User: The target is the Immunity protein 30 domain-containing protein from Pseudomonas.

Target sequence: MTSISDTFDQLCVLVALSYDETGDGGFESRLLDILKLVKSHPQARDLFVEKFKIMLSSRVTPLEVVEFCMRELQWEEVKCFALALYQPSINPRSHALAGLISVYEEVWPDEDLYRYYCDRSL

Starting minibinder: GEEELMEEYIKFKLSHKRAARKLEDAAEDGKISLEEFRKAMEELERELPEFLEAYERRQAELAAQ

Predicted starting complex, target first:
Amino acid sequence: MTSISDTFDQLCVLVALSYDETGDGGFESRLLDILKLVKSHPQARDLFVEKFKIMLSSRVTPLEVVEFCMRELQWEEVKCFALALYQPSINPRSHALAGLISVYEEVWPDEDLYRYYCDRSL
Amino acid sequence: GEEELMEEYIKFKLSHKRAARKLEDAAEDGKISLEEFRKAMEELERELPEFLEAYERRQAELAAQ
Repeated sequence: MTSISDTFDQLCVLVALSYDETGDGGFESRLLDILKLVKSHPQARDLFVEKFKIMLSSRVTPLEVVEFCMRELQWEEVKCFALALYQPSINPRSHALAGLISVYEEVWPDEDLYRYYCDRSL
Repeated sequence: GEEELMEEYIKFKLSHKRAARKLEDAAEDGKISLEEFRKAMEELERELPEFLEAYERRQAELAAQ
């Protein structure tokens, strides 16, 4: 039986493999699978928070996993950890972290990459 | 049409984010200095407003058809 932790990690691998795909095909679908997993297991929040924190420094898993999930979940634990890492004068990753932090703001510039968040057509 | 324009938009933004991530990695690894990183990032960031203006114009033209 596959654990929730293993399932999460497996989905993140699928996102990483689809990262170079163009359009709204497999990349967003994989991000959605992760969000659905997290939302369906609210009692595992602490586990997922630790997973997301580790991803803030990962070169393997695209940061878009955290961005996509946190736009809806708005988890303060992840936001606070990102803010602690945000040191633009000495940490080059701060540029990417600024993008992540923006999902907690009213305006998220990358929102329109995703049908899930920017469905104003039709 | 609109579907192709949207695919072009998504492709550009994802490619742009990936390029920025590569610069961040290079700076973290010491392959470029922080000064070189900031200059390269400024050049990269300049591309985004230009693309968005062109994209919005094309979107408006399609909507007017």

Reply: All structures and outcomes here are computed predictions, not measurements, and real binding may differ.

User: The first step swaps I10Q and D29E in the binder. I10 rests against the target's L113, and D29 forms a salt bridge with its R59. What happens?

Reply: The result is a large predicted loss. Both new residues keep the same partners, so the contacts do not explain it. The starting design remains the template, the best design so far.

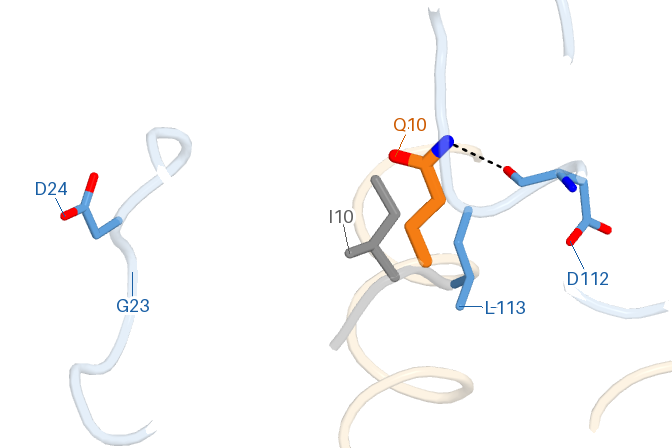
I10Q, with the old side chain in gray, the new in orange, and target G23, D24, D112 and L113 in blue. The close-ups each come from a single predicted structure, whose polar contacts are dashed; the text follows the consensus of the predictions, so the two can differ.

User: What about D25N and M41I? D25 pairs with target R59 and R93, and M41 lies against target H95.

Reply: They bring a predicted gain and enter the template. N25 still touches R59 but gives up both salt bridges, while I41 stays on H95. Those bridges appear dispensable, though neither swap can be credited alone.

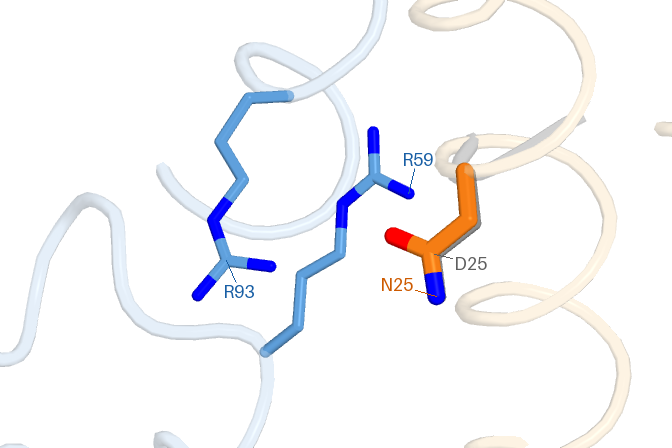
D25N beside target R59 and R93.

User: Next come M6H, E7K, I10V and E28M. On the target, M6 grazes D112, E7 has no steady partner, I10 meets L113, and E28 bridges to R59 and touches P92.

Reply: This is a predicted gain, and all four carry forward. M28 lies across target R59, P92 and R93, and binder E24 and N25 pick up polar links to R93. Methionine may suit the proline ring and the arginines' hydrocarbon stems, but this step does not isolate it.

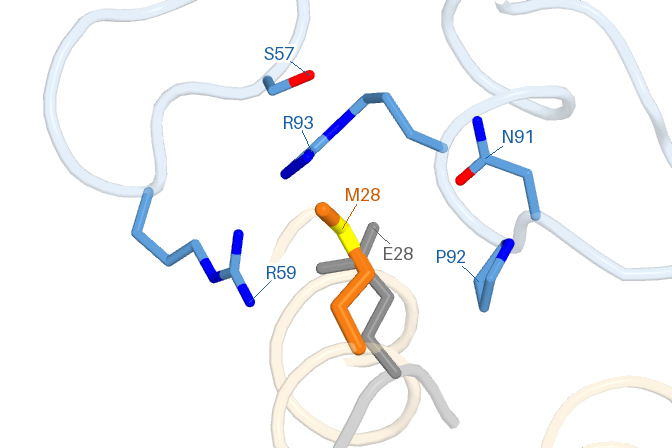
E28M among target S57, R59, P92 and R93.

User: And E3D with E24Q? E3 only brushes target R115. E24 sits against target P92, H95 and A96, pairs with R93, and hydrogen-bonds to H95 and the A96 backbone.

Reply: A large loss is predicted. Q24 hardly reaches those four residues, and D3 has no stable contact. Glutamine is about the size of glutamate, so the missing negative charge is the likely cause.

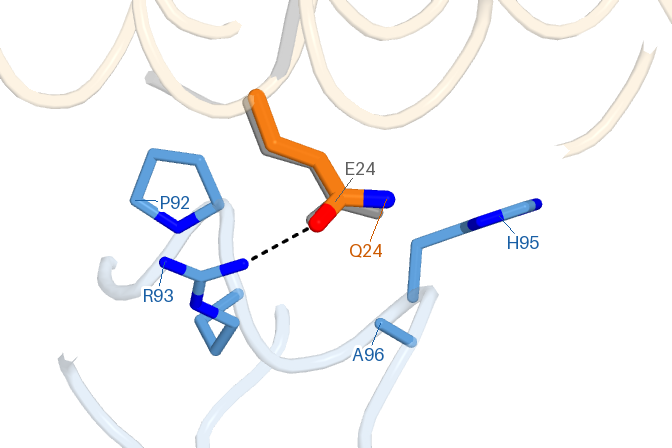
E24Q with target P92, R93, H95 and A96.

User: How do V10A and K17N fare? V10 touches target L113, and K17 forms salt bridges with target E64, E67 and D110.

Reply: The prediction is essentially unchanged, so the template stays. A10 makes only faint contact, and N17 hydrogen-bonds to D110. New contacts from binder H6, K7 and R21 may compensate, or the lysine's bridges may be worth less than they look.

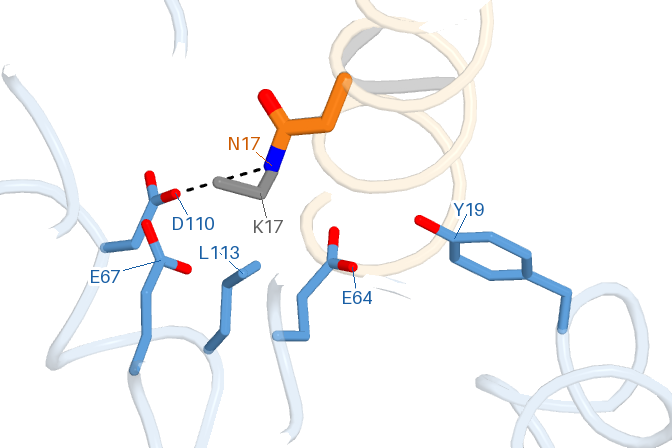
K17N near target E64, E67 and D110.

User: Now E2Y, Y9R, F37Y and I41S. E2 has no regular partner. Y9 hydrogen-bonds to target D112 and leans on L113, while F37 and I41 meet target P92 and H95, respectively.

Reply: Together they give a large predicted loss. R9 bridges to D112 but leaves L113, and Y37 adds a bond to the P92 backbone. S41 lets go of H95, as does binder E24. Reduced packing around L113 and H95 plausibly outweighs the new polar links.

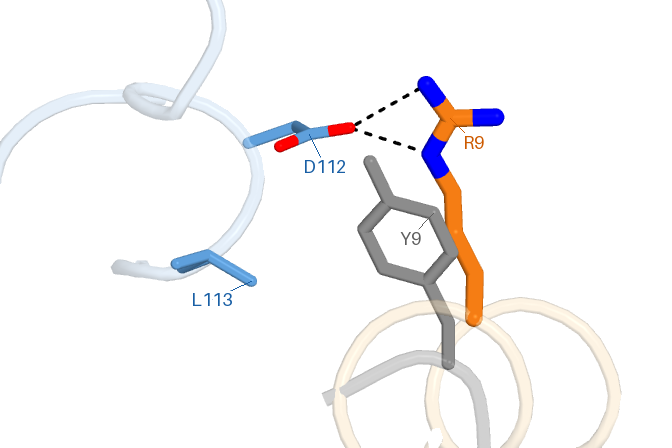
Y9R next to target D112 and L113.

User: What of E3T and E24P? E3 skims target R115, and E24 holds target P92, R93, H95 and A96.

Reply: The predicted loss is large, and the binder cannot be placed on the target with any confidence. Proline removes the carboxylate and probably distorts the first helix too, since its backbone cannot donate a hydrogen bond.

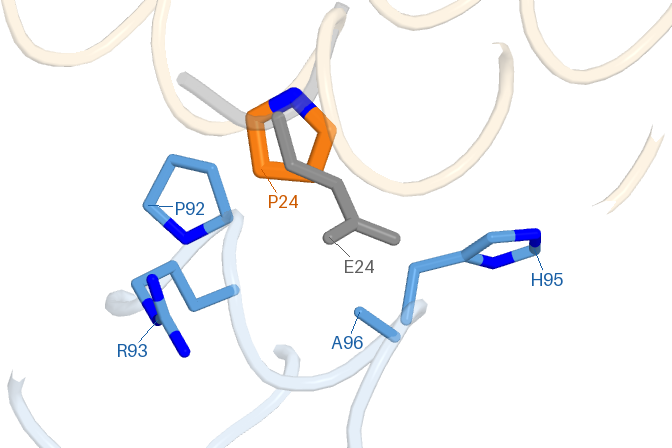
E24P with target P92, R93, H95 and A96.

User: Take E2V, K11T, L14V and R18L. E2 lacks a partner, K11 grazes target T22, L14 rests on target F27, and R18 lies on target Y19 with a backbone hydrogen bond.

Reply: That set produces a large predicted loss. V14 touches T22 instead of F27, and L18 stays on Y19 without the bond. Binder E24 and N25 also shed contacts. Valine may be too short to reach F27, although the blame could be shared.

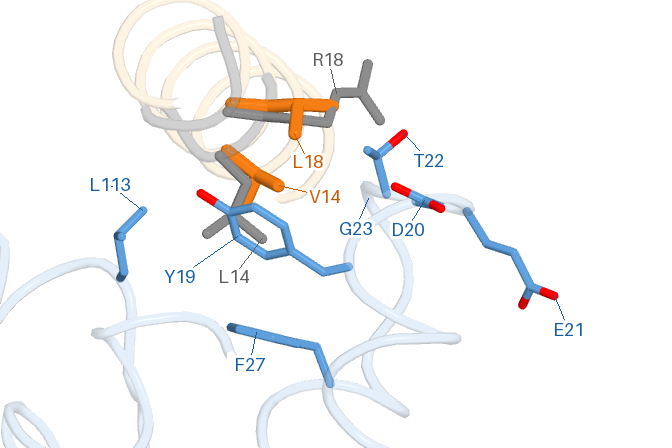
R18L and L14V near target Y19, T22 and F27.

User: What do E3Q and M28Q do? E3 is just within reach of target R115, and M28 spans target R59, P92 and R93.

Reply: They lead to a predicted loss. Q3 behaves much like E3. Q28 keeps P92 and hydrogen-bonds to R93, but no longer lies along either arginine, which suggests that nonpolar coverage is more useful here than an extra hydrogen bond.

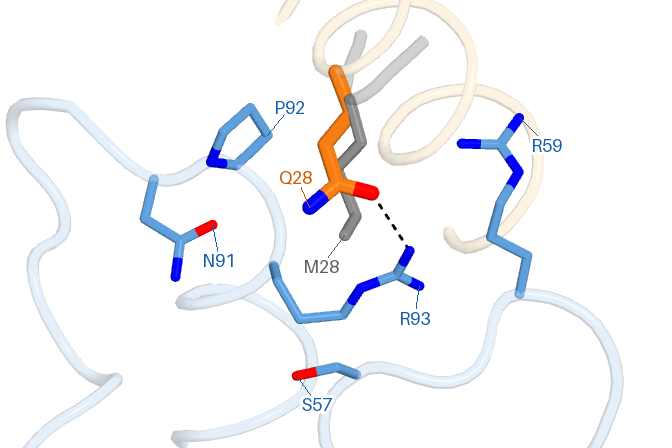
M28Q among target R59, P92 and R93.

User: Suppose the swaps are E3M and E24K. E3 has its faint contact with target R115, and E24 its network with target P92, R93, H95 and A96.

Reply: Expect a large predicted loss. Of that network K24 retains only P92, and binder N25 loses its bond to R93. A positive charge is probably repelled by that arginine, and lysine cannot accept a hydrogen bond as glutamate can.

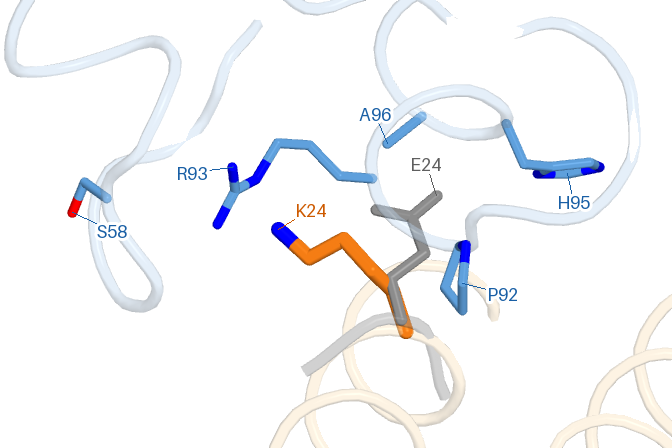
E24K beside target P92, R93, H95 and A96.

User: This step combines H6Y, K17H, R21L and I41E. On the target, H6 brushes D112, K17 pairs with E64, E67 and D110, R21 pairs with E64 near the like-charged R93, and I41 touches H95.

Reply: It comes out as a predicted loss. Y6 bonds to the target backbone and H17 to E64 and D110, but L21 makes little contact. E41 stays on H95, while binder E24 loses its hydrogen bond there. The missing salt bridges or that disturbance at H95 could be responsible.

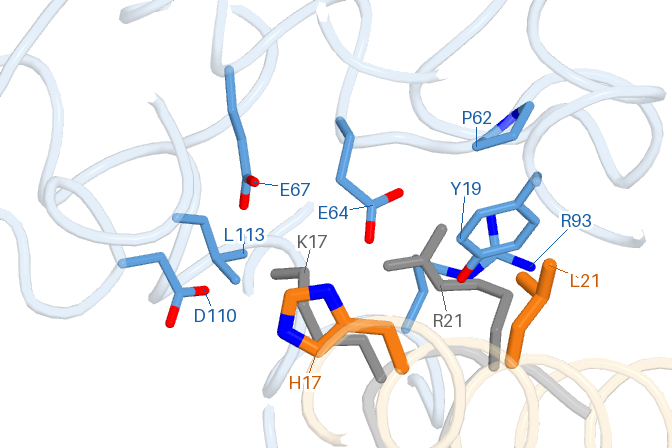
K17H and R21L near target E64, E67, R93 and D110.

User: How about L14F and K22A? L14 contacts target F27, and K22 has no lasting contact.

Reply: Here there is a predicted gain, and both join the template. F14 reaches target L113 and Y114 as well as F27, while A22 stays off the interface. Binder R21 adds contact with target A96, and M28 a backbone bond to target R59. The larger ring likely fills the hydrophobic patch better, though alanine may also help by favoring a helix.

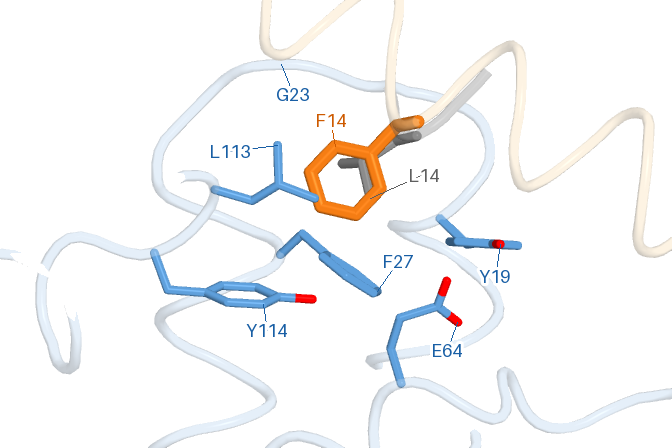
L14F among target F27, L113 and Y114.

User: Then K13M and R38H? K13 bridges to target D110 and touches L113, and R38 hydrogen-bonds to the backbone of target S89.

Reply: The prediction stays about level, and neither is kept. M13 holds on to L113, H38 merely skims target P88 and S89, and binder H6 gains a bond to the backbone of target D112. Neither lost polar link seems essential.

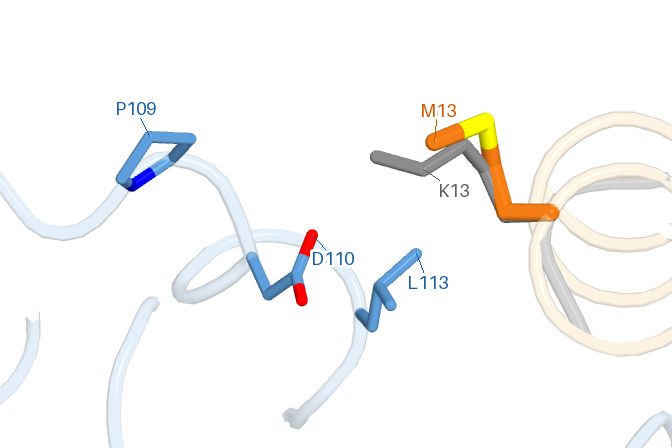
K13M beside target P109, D110 and L113.

User: What happens with L52R and E56R? Both old residues sit in the binder's second helix without steady target contact.

Reply: A predicted loss follows. R52 just reaches target P109 and D112, R56 finds no partner, and binder Y9, R21 and E24 each lose some packing. Perhaps L52 helps hold the helices together, but the contacts leave the cause open.

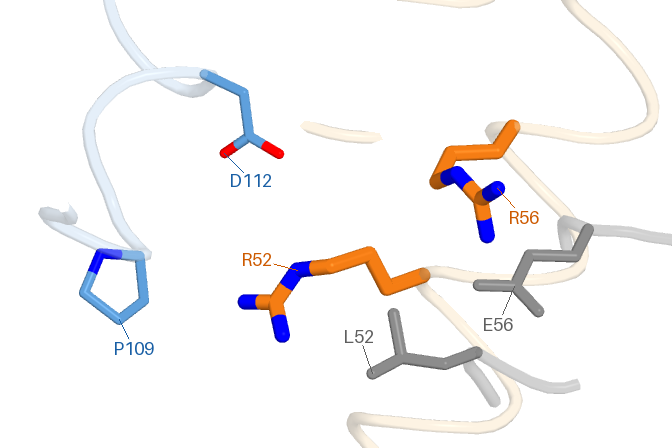
L52R and E56R with target P109 and D112.

User: And R21S with R38H? R21 pairs with target E64 and touches A96, close to R93. R38 bonds to the backbone of target S89.

Reply: The pair shows a predicted loss. S21 gives up E64 and A96, H38 bonds to the backbone of target P88, and binder E24 packs less fully. Since R38H is tolerated alongside K13M, R21S is the likelier cause. The arginine's reach seems worth the nearby like charge.

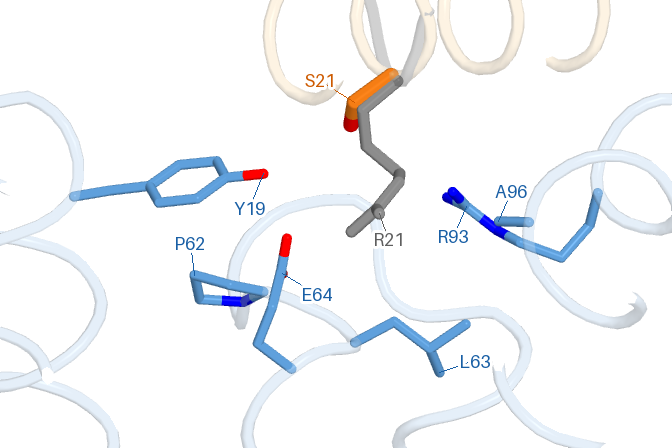
R21S near target E64, R93 and A96.

User: Consider V10L, M28E, F37I and R38N. On the target, V10 grazes G23 and L113, M28 covers S57, R59, P92 and R93, F37 rests on P92, and R38 bonds to S89.

Reply: These amount to a large predicted loss. L10 meets L113 and E28 bridges to both arginines, yet binder E24 loses its own bridge to R93. I37 scarcely reaches P92, and N38 disengages. The two glutamates may compete for R93 while the packing around P92 thins.

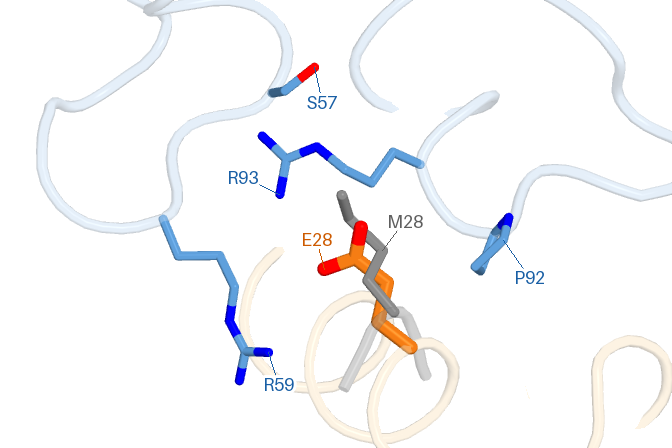
M28E among target S57, R59, P92 and R93.

User: What about E53A and E56R, where neither old residue has a steady target partner?

Reply: No real change is predicted, and the template stands. The new residues stay off the target too. This tolerance suggests that L52R drives the loss seen when it accompanies E56R.

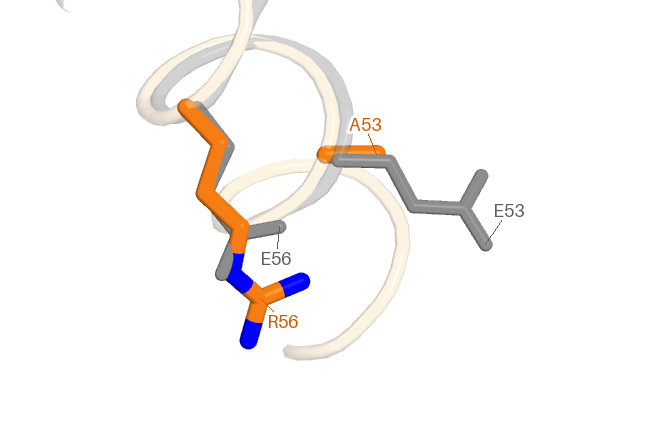
E53A and E56R, with no target residue close enough to show.

User: Which design is best overall, and what does this target want?

Reply: The best carries M6H, E7K, I10V, L14F, K22A, D25N, E28M and M41I. It is a large predicted gain over the start, with a confidently modelled interface.

Its sequence: GEEELHKEYVKFKFSHKRAARALENAAMDGKISLEEFRKAIEELERELPEFLEAYERRQAELAAQ

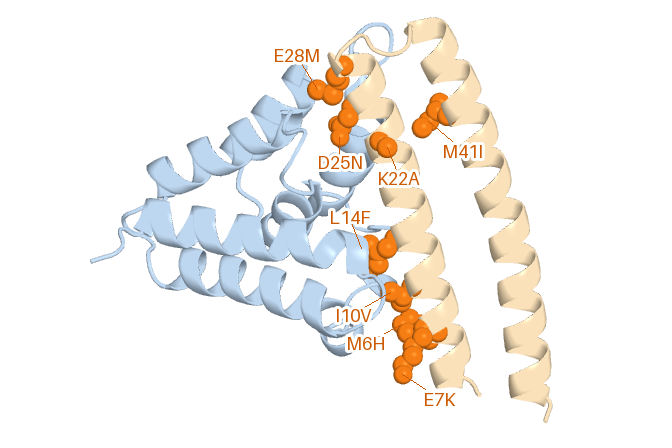
The final complex, with the target in pale blue, the binder in pale orange, and side chains that differ from the start as orange spheres.

The predictions favor a binder that covers two patches. At the target's P92, R93, H95 and A96, the clearest preference is glutamate at binder position 24. Glutamine, proline and lysine all come with large predicted losses, each alongside a swap at the peripheral position 3. Nonpolar side chains are favored around it: M28 across target R59, P92 and R93, F37 on P92, and I41 on H95. Neutral asparagine serves at binder position 25.

At the target's F27, L113 and Y114, the predictions favor a large aromatic residue at binder position 14, with Y9 also resting on L113. Between the patches, the binder's long, positive R21 reaches target E64 and A96. The polar links of binder K13, K17 and R38 look more negotiable.

The swaps to avoid appear to be polar residues at binder positions 28 and 41, shorter side chains at 14 and 21, and arginine at 52, although each is inferred from combined swaps. Trading nonpolar packing for extra salt bridges is generally not favored.